Designing a minibinder against a Bacillaceae anti-anti-sigma regulatory factor

The target is an anti-anti-sigma regulatory factor from Bacillaceae, with this sequence: MVPITKGIAILPLIGEVDTERATLLLEETLKKANELKLSHLLFDLSGVMIVDTMVAHQIFKIVDALGLLGVKTILIGIRPEVAQTMIQLGIDFSKITIEANLEQALLGLNLTIDTLG

The starting binder has this sequence: PPRLLRRLMRENPALGRAVRKFVRHFARNPGRLRVYVQPVEELPEGYAIYNVAMVPELGDGVYLVSARVRIRRAERDELRREIAAFVREAAQ

In silico complex, binder last:
């Protein structure tokens, strides 16, 4: 997990996310989010090539847990083919904020790369 | 917005929020727009739950907004068309 600015961090998801990795990720993410007093966490999925219902469920479980701590999440870097698969699987994005990339996510938070210094 | 979409946004507040959010984003960052209305659950009396997703491709990733709606199955294709038309027109 990489801090960007006060209250905002990014978490790159690298490689395949299975159940065991998702459990460890959940515990570490909640701990770090509390320590950094995050208001927002950006999940970078650019390294995620394959998504099924299990992986999607695990990611949203983390999102839900962060929401209980008052941490809003934004998913970024979702590949077009991954997005289509997730939609066809019937995954509900109504509670999830998605932006195309880091720049767009920061713009939605009224930040720019220049502002971050 | 068109008459069917306006009614469905009123009946499904989450859809209304999703459409407004997407229009704002799409106007700022136009891309290839895709609108999905995917079945989730069939209900009695010709109703169903659909997942409505609006997706522009922006090069290295996608912007995506979605909402679940309860509509008549007969309204699915018209809703998809009305969202696509409304988003393109409203973003200009």
């Amino acid at each position: 997990m990489v801090p960007i600015t006060k209250g905002i961090a990014i978490l790159p998801l690298i490689g395949e996310v299975d159940t065991e990795r998702a459990t460890l990720l959940l515990e570490e993410t909640l701990k770090k989010a509390n320590e950094l007093k995050l208001s927002h966490l950006l999940f970078d999925l650019s390294g995620v090539m394959i998504v099924d219902t299990m992986v999607a469920h695990q990611i949203f479980k983390i999102v839900d847990a962060l929401g209980l701590l008052g941490v809003k999440t934004i998913l970024i870097g979702i590949r077009p083919e991954v997005a289509q698969t997730m939609i066809q699987l019937g995954i509900d994005f109504s509670k999830i904020t998605i932006e195309a990339n880091l720049e767009q996510a920061l713009l939605g938070l009224n930040l720019t790369i220049d502002t971050l210094g | 917005p068109p008459r069917l979409l306006r009614r469905l946004m009123r009946e499904n507040p989450a859809l209304g929020r999703a459409v407004r959010k997407f229009v704002r984003h799409f106007a700022r960052n136009p891309g290839r727009l895709r609108v999905y209305v995917q079945p989730v659950e069939e209900l009695p009396e010709g109703y169903a739950i659909y997942n409505v997703a609006m997706v522009p491709e922006l090069g290295d990733g996608v912007y995506l907004v979605s909402a679940r709606v309860r509509i008549r199955r007969a309204e699915r294709d018209e809703l998809r068309r009305e969202i696509a038309a409304f988003v393109r027109e409203a973003a200009q």

All structures and binding outcomes here are computed predictions, with no experimental measurement behind them.

The first design makes the replacement N51F in the starting binder, our initial reference. Asn51, on the binder's second strand, hydrogen bonds to the backbone of target Ile91. Placed in the reference, N51F shifts predicted binding very unfavorably, and no reliable docked structure emerges. Phenylalanine cannot make that bond, and its ring may be too bulky here.

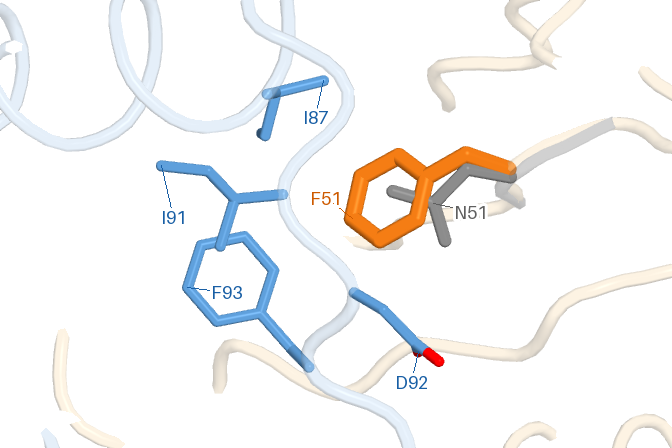
N51F overlaid on the reference pose near target Ile87, Ile91, Asp92 and Phe93, with the old side chain gray, the new one orange and target residues blue. Only one of the repeated predictions is pictured each time, with dashes for its possible hydrogen bonds; some don't hold up in repeat predictions, and the text doesn't count them.

Next comes Q38F, on the binder's first strand, where Gln38 only grazes target Ile87. In the Q38F variant, predicted binding is far weaker than in the reference, and the binder's placement becomes uncertain. So faint a contact hardly explains the loss; perhaps the site cannot accommodate a rigid, nonpolar ring.

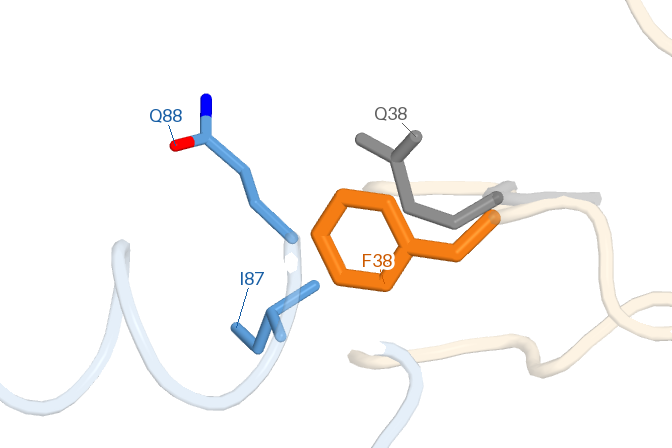
Q38F overlaid on the reference pose, with target Ile87 and Gln88.

Now take P30R, in a loop, with V40I, on the first strand. Neither original residue touches the target consistently. At a glance, the pair seems to help predicted binding, and this design becomes the reference. Arg30 makes no lasting contact, but Ile40 rests on target Gly90, and binder Gln38 now packs against target Ile87. Asn51 loses its hydrogen bond, so that bond appears dispensable. Isoleucine's extra carbon may help it reach the target, although neither replacement is tested alone.

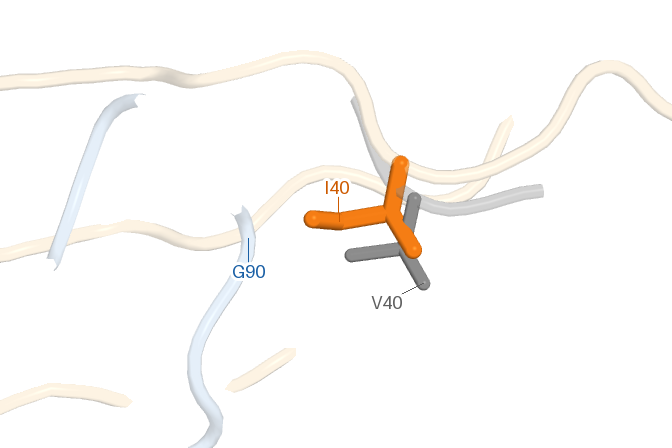
V40I with target Gly90.

Y36L and Q38T both alter the first strand. Tyr36 lies against target Gln84 and Ile87, and Gln38 against target Ile87 and Gln88. Introduced together, they severely impair predicted binding, leaving no dependable model of the complex. Both side chains get shorter, which could uncover the target helix around Ile87.

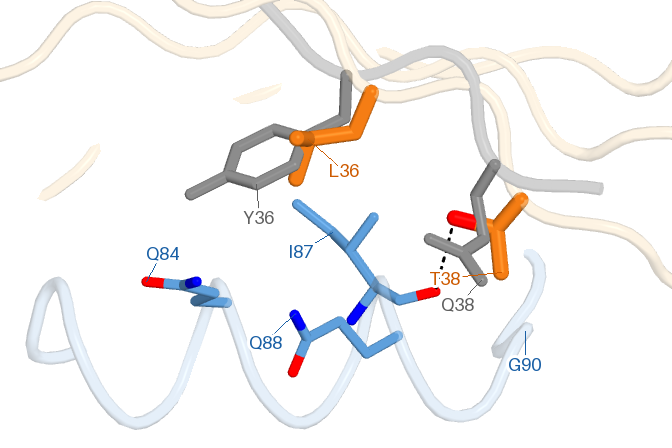
Y36L and Q38T with target Gln84, Ile87, Gln88 and Gly90.

Another design pairs A53V with D60N. Ala53, on the second strand, contacts target Ile87, while the loop residue Asp60 brushes target Ile78, Arg79 and Pro80. With these replacements, predicted affinity drops sharply and the docking is unresolved. Valine may crowd a space suited to a methyl group, or removing a negative charge near target Arg79 may matter.

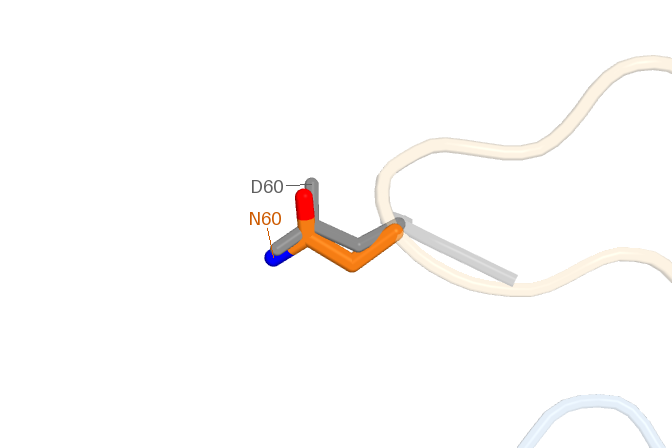
D60N, with no target residue close enough to be drawn.

V62L and R68N lie on the third strand. Val62 pairs its backbone with target Ile78 and packs against that residue and Pro80. Arg68 hydrogen bonds to the backbone of target Gly90 and lies against Asp92. In the reference, these replacements shift predicted binding strongly for the worse, with no trustworthy pose. Leucine might disturb the backbone pairing, and asparagine lacks arginine's reach and charge; either could be responsible.

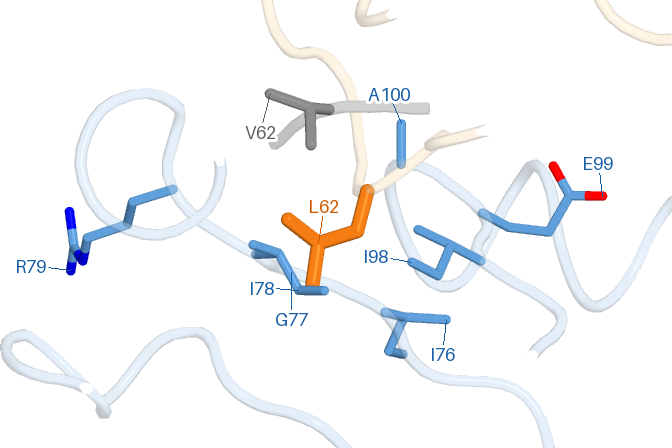
V62L overlaid on the reference pose, with target Ile76 to Arg79 and Ile98 to Ala100.

Q38M, on its own, changes the glutamine that meets target Ile87 and Gln88. In this variant, the modelled association is much weaker than in the reference, and the binder finds no settled position. Methionine resembles glutamine in length and flexibility, so the likely problem is the loss of the polar tip. That would also fit Q38F.

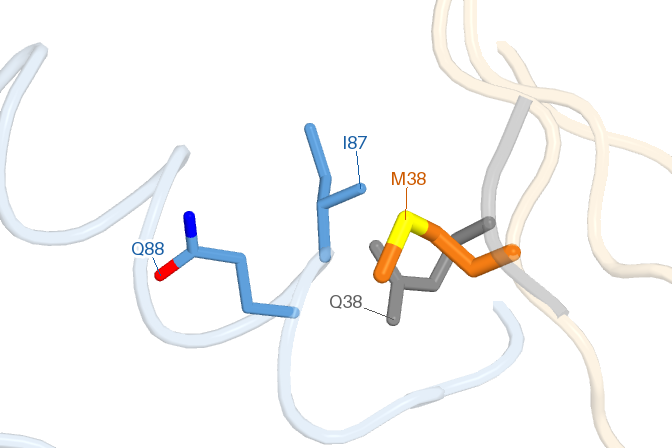
Q38M with target Ile87 and Gln88.

Consider E57R with L64V. Glu57, on the second strand, touches target Pro80, and Leu64, on the third, sits among target Ile87, Phe93 and Ile98. The short reading is that the pair seems to hurt predicted binding badly. No convincing complex forms in the model. Valine probably fills the hydrophobic patch less well, but the simultaneous charge reversal could also contribute.

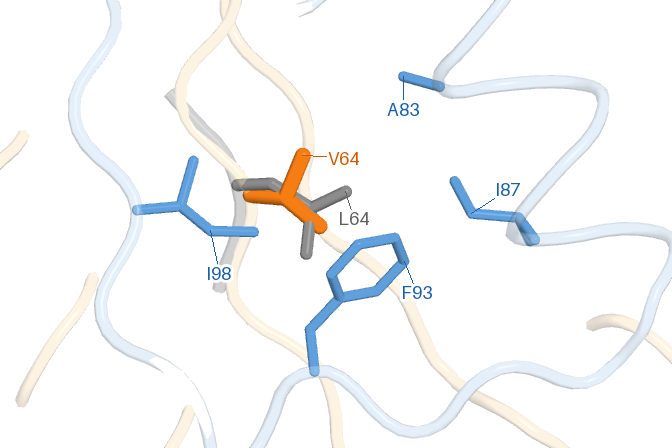
L64V with target Ala83, Ile87, Phe93 and Ile98.

R28M accompanies Q38I in the next design. Arg28, on the second helix, skims target Gln104 and Leu107, while Gln38 meets target Ile87 and Gln88. When introduced into this binder, the pair greatly impairs predicted binding. Met28 has no stable contact, and Ile38 keeps only target Ile87. The binder also moves, taking its Glu57 off target Pro80 and its Leu58 off target Ala100. This agrees with a dislike of nonpolar residues at position 38, though R28M may share the blame.

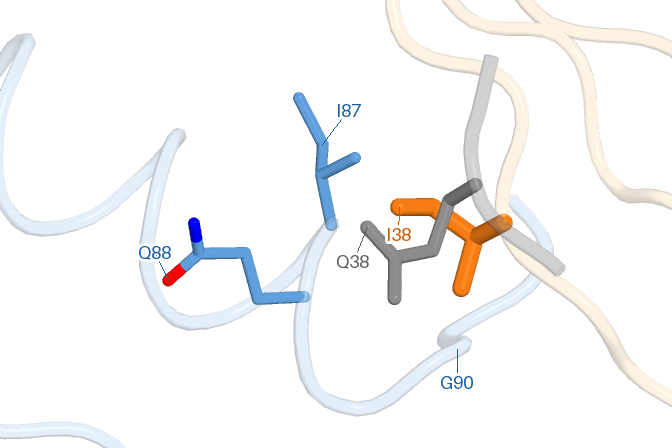
Q38I with target Ile87, Gln88 and Gly90.

Y36R changes the ring lying on target Gln84 and Ile87, and its companion V62I enlarges the valine against target Ile78 and Pro80. Given both, affinity is expected to fall steeply, and the arrangement of the two proteins is left in doubt. Arginine may be a poor cover for a hydrophobic isoleucine, and even one added carbon could crowd position 62.

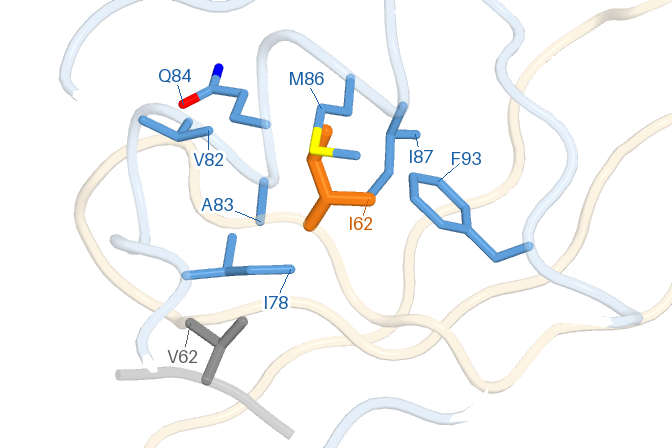
V62I overlaid on the reference pose, with target residues including Ile78, Ala83, Ile87 and Phe93.

D60G and G61V sit where a binder loop enters the third strand. Asp60 lightly touches target Ile78, Arg79 and Pro80, and Gly61 lightly touches target Ile78 and Ala100. Placed in the reference, they shift predicted binding far downward, without a credible docked structure. Those contacts explain little. Glycine permits backbone angles that valine resists, so moving it may distort the approach to binder Val62.

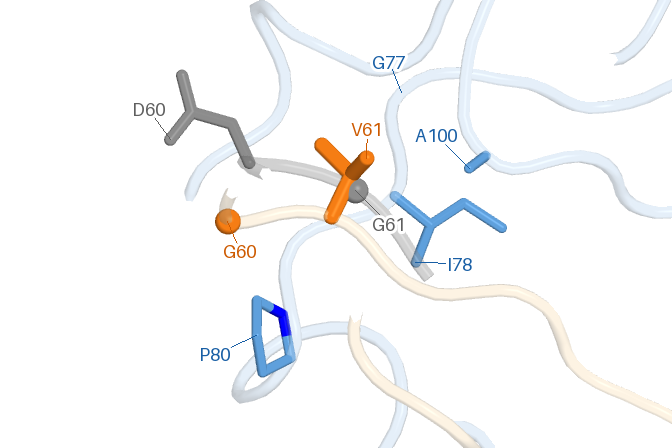
G61V and D60G with target Gly77, Ile78, Pro80 and Ala100.

Q38H and R68Y put rings in place of two flexible side chains, the glutamine against target Ile87 and Gln88 and the arginine at target Gly90 and Asp92. In this variant, computed binding is far weaker than in the reference, and no pose stands out. Tyrosine gives up the positive charge beside target Asp92, and histidine may fit less readily than glutamine. Their effects cannot be separated.

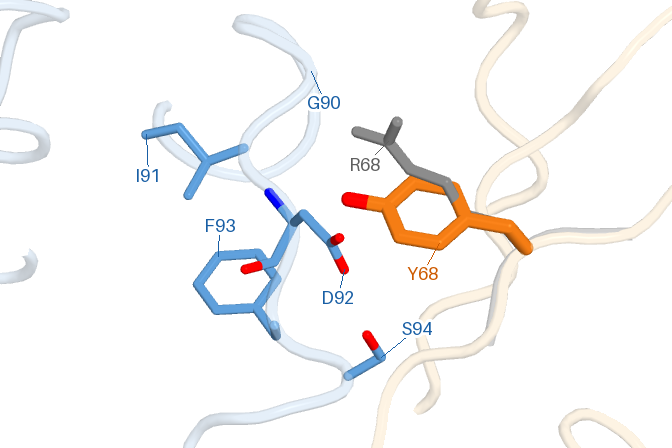
R68Y overlaid on the reference pose, with target Gly90 to Ser94.

Q38R alters the same contact with target Ile87 and Gln88, while V62A trims the side chain against target Ile78 and Pro80. In brief, the pair seems very damaging to predicted binding, and the model cannot place the binder with confidence. Arginine's length or charge may be unsuitable, and alanine may leave a gap. Larger and smaller residues at position 62 have both fared poorly, though always alongside another replacement.

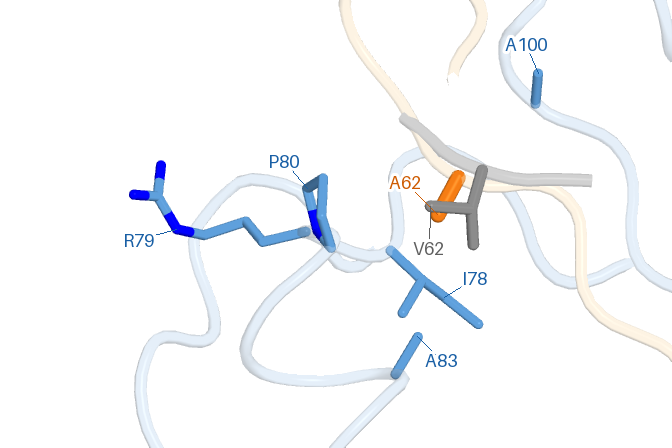
V62A with target Ile78, Arg79, Pro80, Ala83 and Ala100.

Y63M is combined with L64V on the third strand. Tyr63 lies against target Glu99, and Leu64 against target Ile87, Phe93 and Ile98. Introduced together, they impair predicted binding, though less severely than the earlier losing designs. Met63 only skims target Ile98, Glu99 and Ala100, while Val64 keeps Phe93 and Ile98 but loses Ile87. Thinner packing is the likely cause. Since the binder still docks, L64V by itself may not explain the greater loss seen when it is paired with E57R.

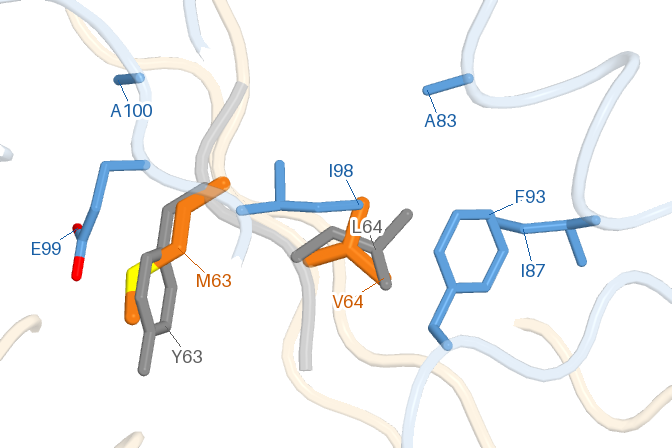
L64V and Y63M with target Ala83, Ile87, Phe93 and Ile98 to Ala100.

G16A changes a second-helix residue with no regular target contact, and Q38E changes the glutamine against target Ile87 and Gln88. With the two in place, predicted affinity increases, and this design becomes the reference. Ala16 stays out of the interface, and Glu38 packs on target Gln88. Binder Asn51 now hydrogen bonds to the backbones of target Ile87 and Ile91, and binder Ser66 to that of target Phe93. Glutamate preserves glutamine's shape and a polar tip, unlike the other residues tried here. Alanine may also steady the helix, so the credit remains undivided.

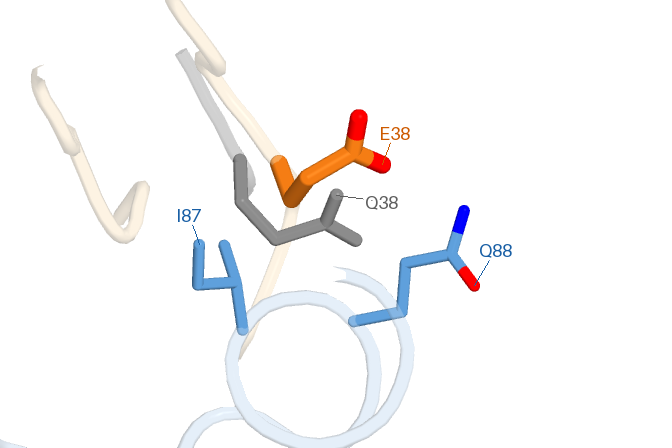
Q38E with target Ile87 and Gln88.

P56H replaces a second-strand proline that has no persistent target contact. Placed in the reference, it shifts predicted binding favorably and is carried forward. His56 makes no steady contact either. Elsewhere, binder Asn29 gains a hydrogen bond to target Gln104 and binder Val62 gains packing on target Ala83, while binder His25 loses its bond to target Glu99. The effect appears indirect: removing proline frees a backbone NH and may let the strand settle better.

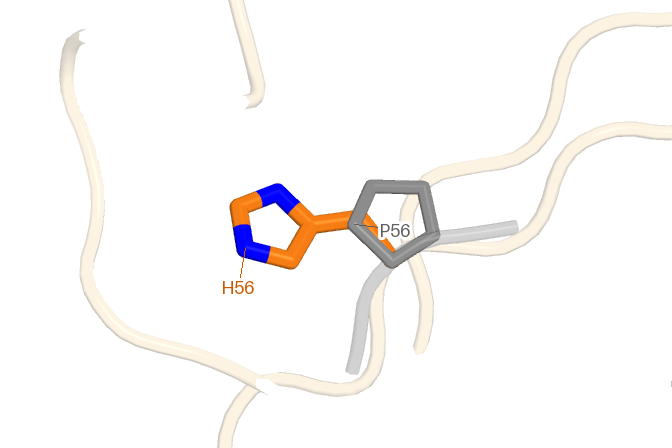
P56H, with no target residue near enough to be drawn.

A84R sits on the binder's third helix, where alanine makes no sustained contact with the target. In this variant, predicted binding is about as strong as in the reference, which is retained. Arg84 also stays clear of the target, probably explaining the indifference.

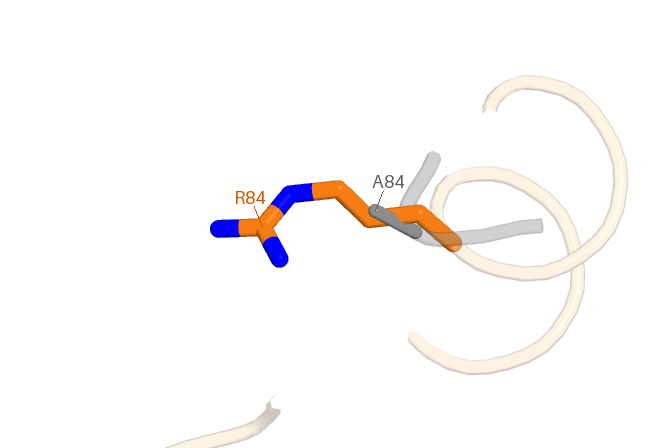
A84R, with no target residue within drawing range.

E57P and L64F change the glutamate on target Pro80 and the leucine among target Ile87, Phe93 and Ile98. On balance, the pair seems neutral for predicted binding, and the reference stands. Phe64 keeps leucine's partners and adds target Ala83 and Met86, and binder Tyr63 gains target Ile98. However, Pro57 leaves the target, binder Val62 loses its packing on target Ala83 and its backbone bond to Ala100, and binder Ser66 no longer packs on target Phe93. The gains and losses may cancel.

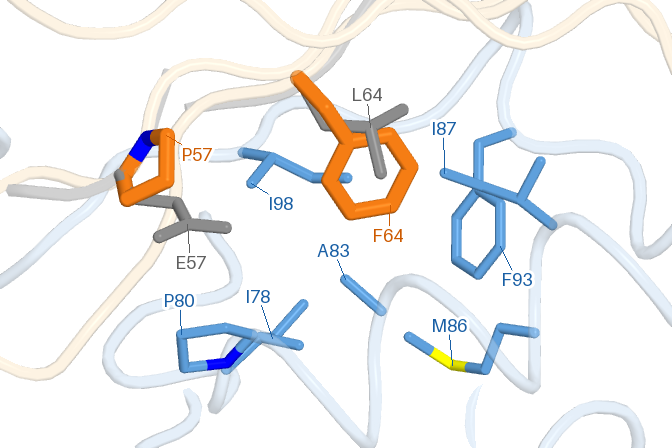
L64F and E57P with target Ile78, Pro80, Ala83, Met86, Ile87, Phe93 and Ile98.

The best design overall carries G16A, P30R, Q38E, V40I and P56H. It is predicted to bind far better than the starting binder, with a confidently modelled interface, and has this sequence: PPRLLRRLMRENPALARAVRKFVRHFARNRGRLRVYVEPIEELPEGYAIYNVAMVHELGDGVYLVSARVRIRRAERDELRREIAAFVREAAQ

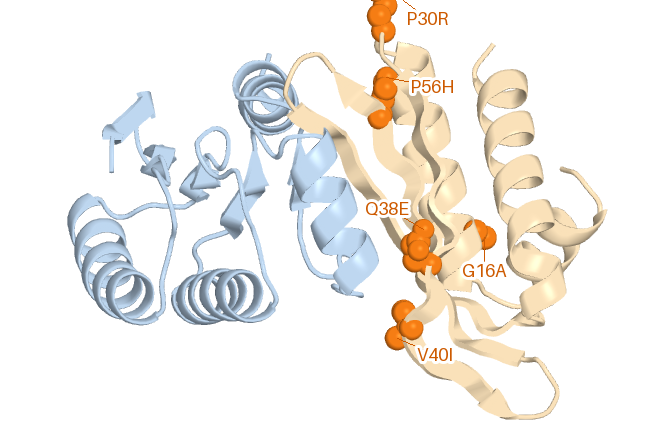
The final complex, with the target pale blue, the binder pale orange and the side chains that differ from the start shown as orange spheres.

The predictions favor a binder whose third strand anchors the interface. Val62 pairs its backbone with target Ile78 and Ala100 and fits against Ile78, Pro80 and Ala83. Binder Tyr63 covers target Glu99, and binder Ser66 rests on target Phe93. Position 64 appears to need a hydrophobic side chain of at least leucine's size for target Ile87, Phe93 and Ile98, while a long hydrogen-bond donor, Arg68, reaches the backbone of target Gly90.

Around this strand, the predictions favor an aromatic Tyr36 and a small Ala53 against target Ile87, Glu57 at target Pro80, Leu58 at target Ala100 and Gln104, and a polar Asn29 bonding to that same glutamine. Binder position 38 does best with glutamate or glutamine, and position 56 does better with histidine than proline.

The clearest things to avoid are phenylalanine at binder position 51 and phenylalanine or methionine at 38, each sharply unfavorable in the predictions on its own. Resizing Val62, shortening Leu64, disturbing Asp60 and Gly61, or replacing Tyr36, Ala53 or Arg68 also looks risky, although that evidence comes only from paired replacements.